Designing a minibinder against a STAS domain-containing protein

The target is a STAS domain-containing protein from Geodermatophilaceae.

Target sequence: MTTSISTAHGAPLGGIDLVDGEDGPVLRLRGEIDTAAVAAWDAAGTSLDRAPVAVDVSGTTFLDCRGLRLLVRATEATRRTGRLPELRRPSRSVRRLVDLTGAAPLFATVA

Starting binder: SEEVLAEIRELIADPDLDPDDLLDPMAALVQEVPDPEIIERYKEIMRRILITGRPEDLPAYREAIRRVIAEQQQ

This is the structural model for those sequences.
């Protein structure tokens, strides 16, 4: 077993949580949002009684399309009310991912 | 590039593919596409997968992707 895979540290290097904002819940992403972070969020089974009105990615150091899908689906109920959920403080790389995947119209991007 | 296209062709040939696994390779492909009309067609497919991405819709995603690839190579 010479692999560098850490079995004692299978925990994600980032996290997703729901925080209260002034206009409603905010989905906050921090660190590396990879497959493990998405799986941990799904496994937690967090109830979204009120859909997030915004996603704060200011603390995010990595985001791929699985993480982006989570953001899109978590905010879909807000879009169905006719309101664009905010994408707050995306890095250049997050902005590029959103553009490349065609997700830009799904958010109101705020610096 | 031919490597990204080959990867996408292999992915869409798999009948048990999770549609979400298409997103990162397609985003990589879009960076190499010069034609804005073709870029928008790929973006439309990715947006549908981002919103819904159901396994039962995989045949439709597969066919749509194959069609765009064929047009890109003309």
């Amino acid at each position: 077993m010479t692999t560098s895979i850490s079995t004692a540290h299978g925990a994600p290097l980032g996290g997703i949580d729901l925080v209260d904002g002034e206009d409603g819940p905010v989905l906050r992403l921090r660190g590396e949002i990879d497959t493990a972070a998405v799986a941990a969020w799904d496994a937690a089974g967090t109830s979204l009684d009120r859909a997030p009105v915004a996603v704060d990615v200011s603390g995010t150091t990595f985001l791929d399309c699985r993480g982006l899908r989570l953001l899109v689906r978590a905010t879909e109920a807000t879009r169905r009310t006719g309101r664009l959920p905010e994408l707050r403080r995306p890095s250049r790389s997050v902005r590029r991912l959103v553009d490349l995947t065609g997700a830009a119209p799904l958010f109101a991007t705020v610096a | 590039s031919e490597e990204v296209l080959a990867e996408i062709r292999e992915l869409i040939a798999d009948p048990d593919l999770d549609p979400d696994d298409l997103l990162d390779p397609m985003a990589a492909l879009v960076q190499e596409v010069p034609d804005p009309e073709i870029i928008e067609r790929y973006k439309e497919i990715m947006r549908r997968i981002l919103i819904t991405g159901r396994p039962e819709d995989l045949p439709a995603y597969r066919e749509a992707i194959r069609r765009v690839i064929a047009e890109q190579q003309q």

Nothing here was tested in the lab: all structures and effects on binding are model predictions.

1. Imagine a mutant that differs from the starting binder only by M46H/R47K/T52E. How would its affinity compare? It is predicted to be roughly unchanged, so the start remains the baseline. In the binder's third helix, His46 keeps methionine's contact with target Thr101 and also reaches Cys65. Lys47 loses arginine's hydrogen bond to the target's Gly102 backbone but lies against Gly102 and Leu106, suggesting that another long, flexible side chain can serve. Glu52 only grazes target Arg73.

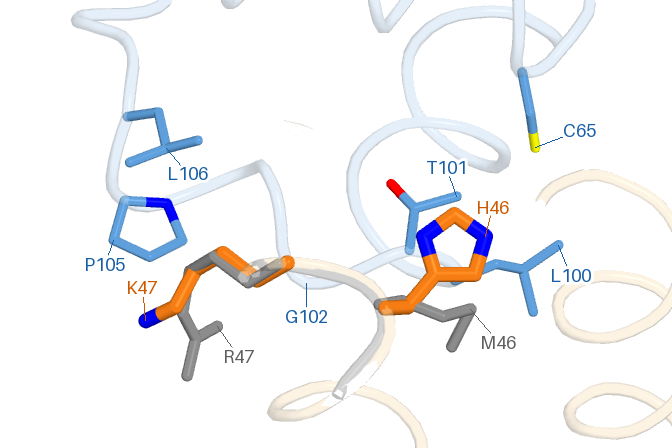
R47K and M46H near target Cys65, Thr101, Gly102 and Leu106, with old side chains gray, new ones orange and target residues blue. These views use one predicted model apiece and draw its polar contacts as dashes; the description keeps to bonds found in a majority of the models.

2. In which direction does K43L/L50Y shift affinity? Sharply downward, the model predicts, and the mutant is dropped. It cannot be placed reliably on the target, so its contacts are unknown. Leucine cannot reproduce Lys43's salt bridge and backbone hydrogen bond with target Asp99, and tyrosine may fit poorly where Leu50 nestles against target Leu68, Arg69 and Val72.

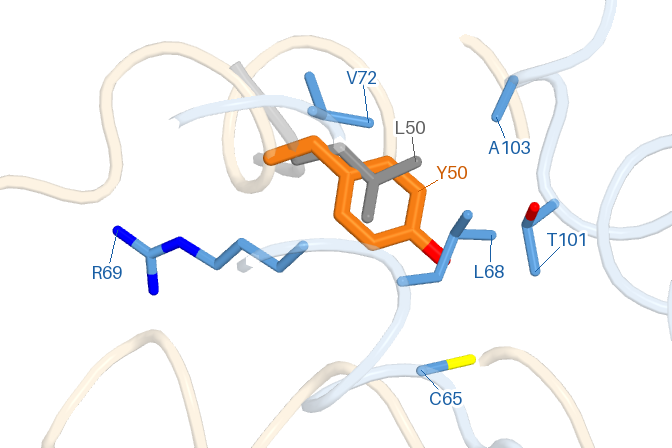
L50Y beside target Leu68, Arg69 and Val72.

3. Should D24E/M46K be avoided? Yes, predicted binding drops steeply. Asp24, in the binder's second helix, hydrogen-bonds to the target's Cys65 backbone; the longer Glu24 instead pairs with Arg96. Lys46 trades contact with target Thr101 for a bond to the Leu100 backbone. The binder shifts, losing Lys43's salt bridge and Arg47's contact with target Leu106, and the new bonds apparently do not compensate.

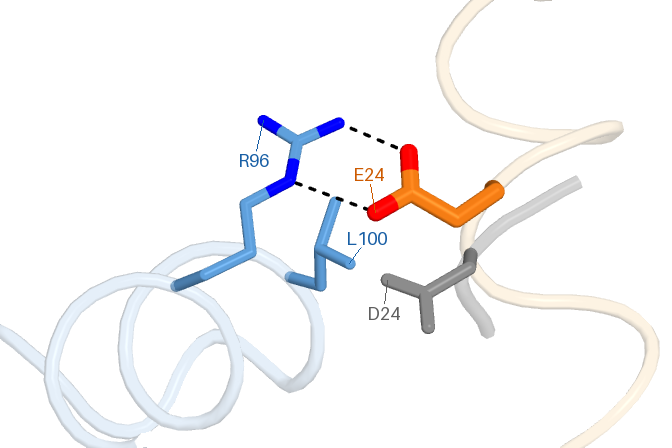
D24E near target Arg96 and Leu100, with the old binder overlaid on the new pose.

4. How would a version carrying D18S/D20N compare with the baseline? Its computed affinity is comparable, and the baseline stays. Ser18, in a binder loop, gives up a salt bridge to target Arg66, while Asn20 replaces a salt bridge to target Arg69 with a hydrogen bond. Neither charge pair seems essential, perhaps because water competes for such surface charges.

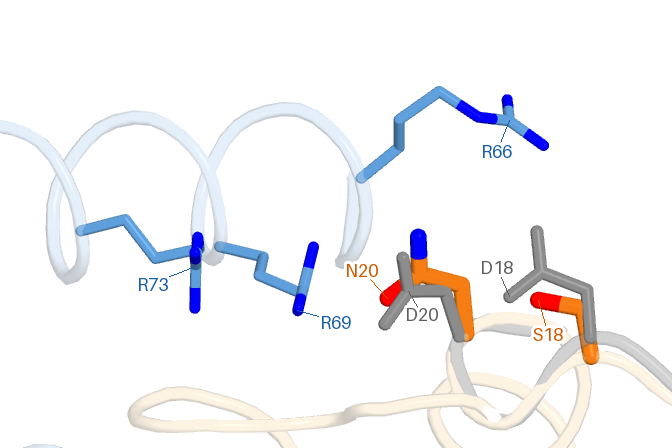
D20N and D18S with target Arg66, Arg69 and Arg73.

5. Which way does R41E/K43Q move affinity? Upward, by prediction, and this mutant becomes the baseline. Binder position 41 has no lasting target contact before or after. Gln43 gives up lysine's salt bridge but hydrogen-bonds to the backbones of target Asp99 and Leu100, resting against Thr101 and Gly102. A neutral amide plausibly suits this exposed backbone at a helix end, though the two swaps cannot be credited separately.

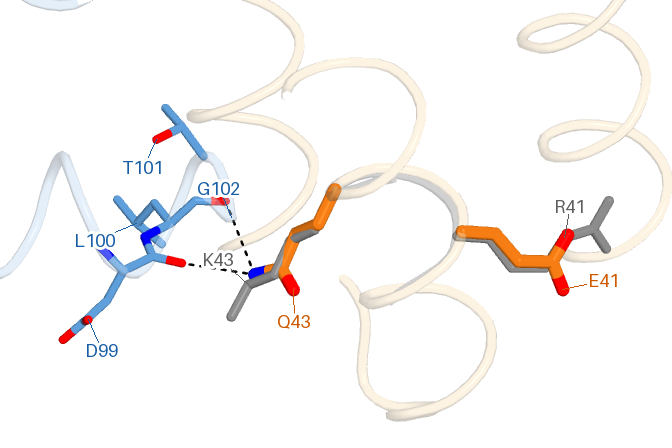
K43Q and R41E with target Asp99, Leu100, Thr101 and Gly102.

6. Should V30L/L50M/I51Y be avoided? Yes, binding is expected to fall considerably. Leu30 makes fuller contact with target Leu100 than valine does, but Met50 loses target Val72, and Tyr51 leaves target Leu106 for Val72 and Glu76. Binder Arg47 also loses Leu106, and Gln43 its bond to target Asp99. Disturbing this hydrophobic patch probably outweighs the added contacts.

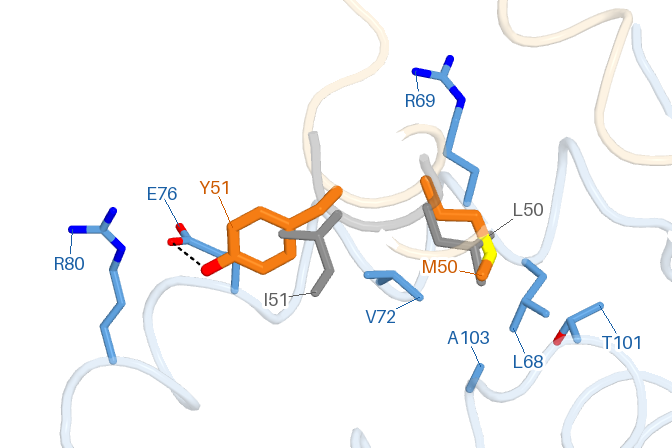
L50M and I51Y near target Leu68, Arg69, Val72 and Glu76.

7. Suppose the baseline acquires only D24E/Q43F/L50V. What happens to affinity? It is modelled as far lower, so the swaps are discarded. Glu24 again abandons target Cys65 for Arg96. Phe43 still touches target Thr101 and Gly102, but its ring cannot make glutamine's hydrogen bonds. The shorter Val50 keeps target Val72 and picks up Thr101 while losing Leu68 and Arg69. Any of these losses could contribute.

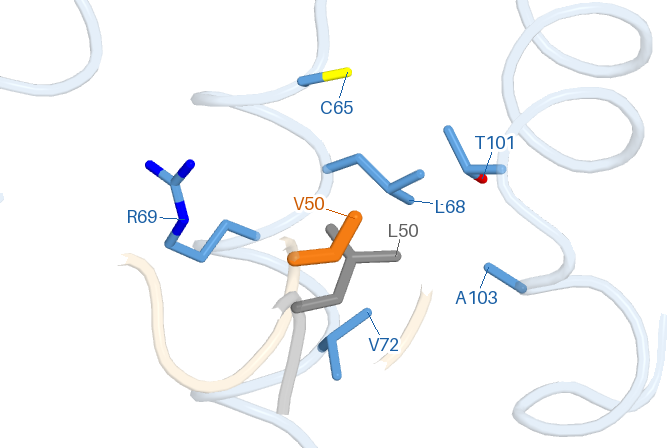
L50V among target Leu68, Arg69, Val72 and Thr101.

8. In which direction does A27W/Q31Y/M46Y push affinity? The prediction is a large drop, leaving the baseline in place. Where Ala27 only brushes the target, Trp27 presses against its Cys65, Leu97, Leu100 and Thr101. Tyr31 loses glutamine's hydrogen bond to target Arg96, while Tyr46 still meets Thr101. Binder Leu23 loses its contact with target Cys65 and Asp24 its hydrogen bond there, suggesting that the added bulk pries the second helix away.

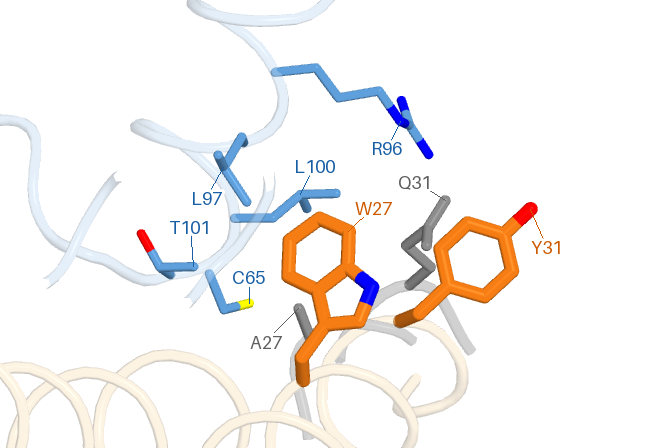
A27W and Q31Y near target Cys65, Arg96, Leu97, Leu100 and Thr101.

9. Should D18S/D21M/I49V be avoided? Not necessarily; it is predicted to be neutral, and the baseline is unchanged. Binder position 18 now has no stable contact with either side chain. Met21 loses aspartate's salt bridge to target Arg66, but binder Asp20 switches from Arg69 to Arg66, possibly compensating. Position 49 bonds through its backbone, to target Arg73 before and Arg69 after, so its side chain may matter little.

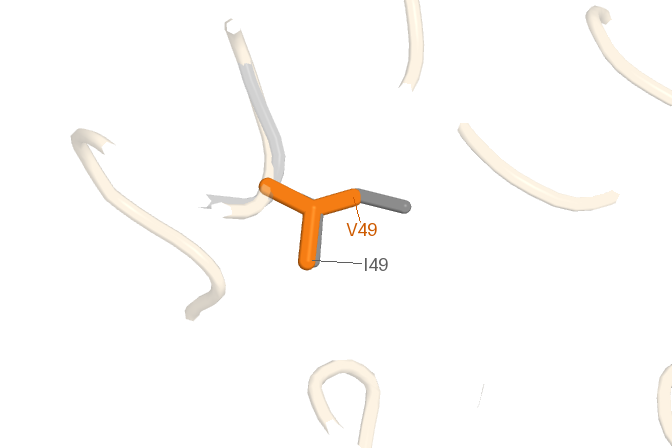
I49V, with no target residue close enough to be drawn.

10. Picture the baseline with just E40A/T52E added. How does its affinity compare? It is expected to be about the same, and neither swap is kept. Binder position 40 makes no persistent contact either way. Glu52, like threonine, bonds to target Arg73 through its backbone, and its new charge forms no salt bridge.

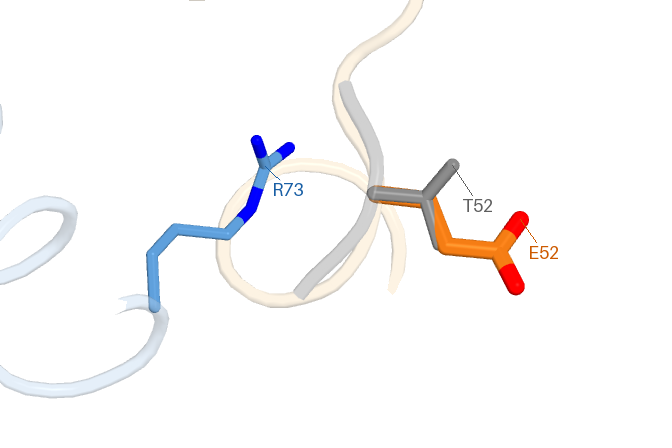
T52E beside target Arg73.

11. Which way does D18Y/M46R shift affinity? Far downward in the model, which finds no dependable placement for this mutant; it is set aside. Binder Asp18 has no stable contact to lose, whereas Met46 rests on target Thr101. A long, charged arginine may be hard to accommodate there, although an effect of Tyr18 cannot be excluded.

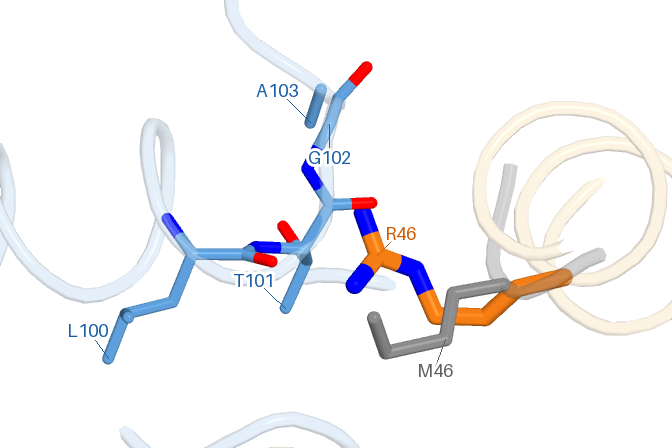
M46R near target Leu100, Thr101 and Gly102, with the mutant overlaid on the baseline's pose.

12. Should L23M/R47F be avoided? Yes, computed binding weakens greatly. Met23 keeps leucine's contact with target Cys65 and adds Thr101. Phe47 still touches target Leu106 but loses the hydrogen bond to Gly102. Binder Gln43 also loses target Thr101 and Gly102, and Leu50 loses Val72. Since the earlier Lys47 mutant tolerates losing that bond, the ring's rigid shape or lack of charge, or Met23, is a likelier cause.

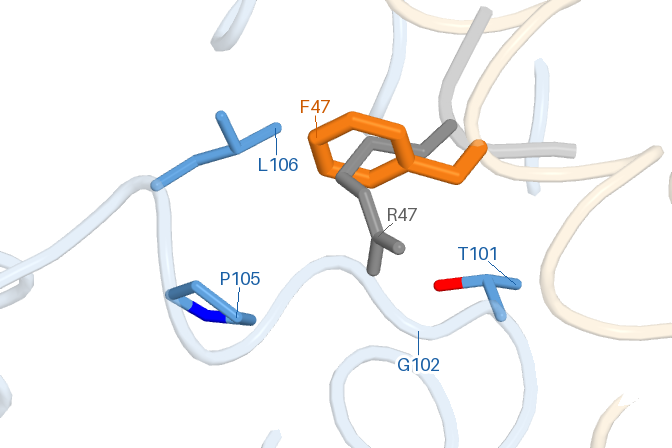
R47F beside target Thr101, Gly102, Pro105 and Leu106.

13. Imagine a version differing only by D20S/D21G/D24N. How would its affinity compare? It is predicted to be higher, and this mutant becomes the baseline. Binder Asp24 sits close to the like-charged target Asp64; Asn24 hydrogen-bonds to it and keeps the bond to the Cys65 backbone. Ser20 and Gly21 give up salt bridges to target Arg69 and Arg66, though Ser20 still touches Arg69 and binder Leu23 now does too. Relief of repulsion is a plausible explanation, but no mutant tests Asn24 alone.

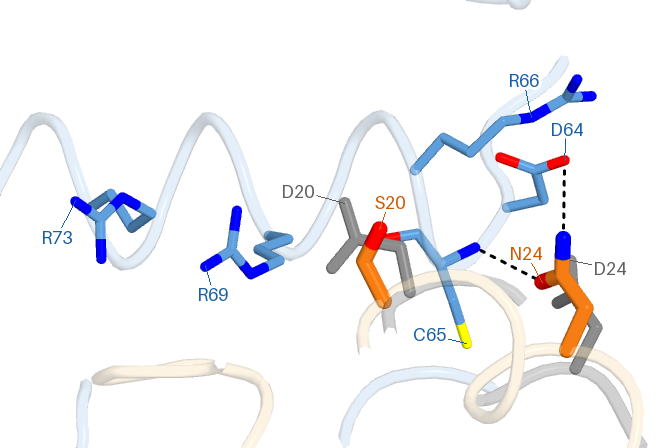
D24N and D20S with target Asp64, Cys65, Arg66 and Arg69.

14. In which direction does L23M/A27E/R47Y move affinity? Steeply downward, according to the model, so the baseline stands. No trustworthy complex emerges to explain why. Glu27 may force a charge against target Cys65, Leu100 and Thr101, which alanine just skims. Met23 may also disturb leucine's fit against target Cys65 and Arg69, and Tyr47 arginine's fit beside Gly102 and Leu106.

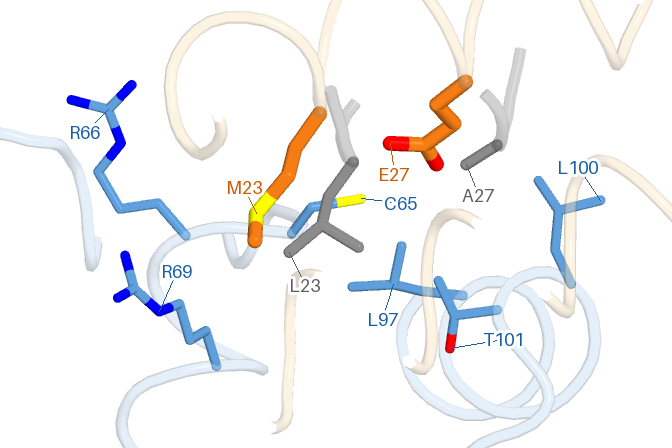
L23M and A27E near target Cys65, Arg69, Leu100 and Thr101.

15. Should L23F/R47W/I49L be avoided? Yes, a severe loss of binding is predicted, and the binder's position on the target becomes uncertain. Rigid rings replace binder Leu23 and Arg47 and may crowd their sites at target Cys65 and Leu106. Leu49 is a less likely cause, since that position bonds to target Arg69 through its backbone and the earlier Val49 mutant is neutral.

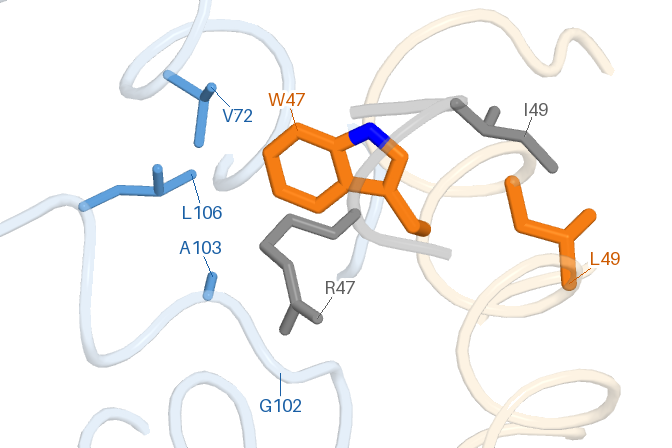
R47W and I49L with target Val72, Gly102, Ala103 and Leu106.

16. How would a version with Q31R/Q43E/L50G compare? Its predicted affinity is much lower, with no credible docking arrangement, and it is discarded. Arg31 would put a like charge beside target Arg96, glutamine's hydrogen-bond partner. Glu43 cannot donate hydrogen bonds to the target backbone and may repel Asp99. Gly50 removes the side chain that meets target Leu68, Arg69 and Val72.

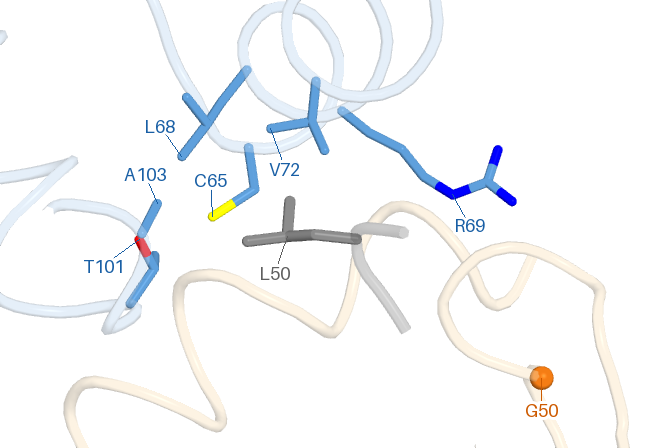
L50G near target Leu68, Arg69 and Val72, with the mutant overlaid on the baseline's pose.

The best design overall carries D20S/D21G/D24N/R41E/K43Q. It has a confidently modelled interface and is predicted to bind better than the start.

Final binder: SEEVLAEIRELIADPDLDPSGLLNPMAALVQEVPDPEIIEEYQEIMRRILITGRPEDLPAYREAIRRVIAEQQQ

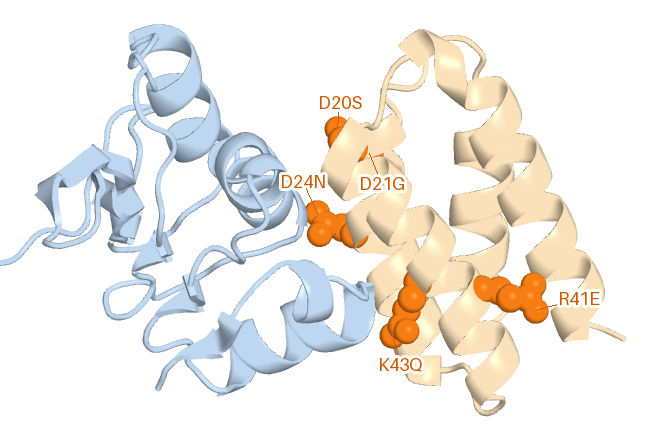
The final complex, with the target pale blue, the binder pale orange and side chains that differ from the start as orange spheres.

For this target, the predictions favor neutral hydrogen-bonding groups around snug hydrophobic contacts, though every swap comes in a combination and individual roles are inferred. Amides suit three binder positions: Asn24 against target Asp64 and Cys65, Gln31 against Arg96, and Gln43 against the backbone of Asp99 and Leu100. Leu23 covers target Cys65 and Arg69, Leu50 meets Leu68, Arg69 and Val72, and Ile51 reaches Leu106. Binder position 27 appears best kept small. Position 46 takes methionine or histidine against target Thr101, and position 47 a flexible, positive arginine or lysine beside Gly102 and Leu106. Salt bridges from binder positions 18, 20 and 21 seem dispensable.

The predictions argue against replacing Leu23 or Leu50, and against glutamate at 24 or 27, aromatic rings at 27, 31, 47 or 51, arginine at 31, hydrophobic or acidic residues at 43, and lysine, arginine or tyrosine at 46.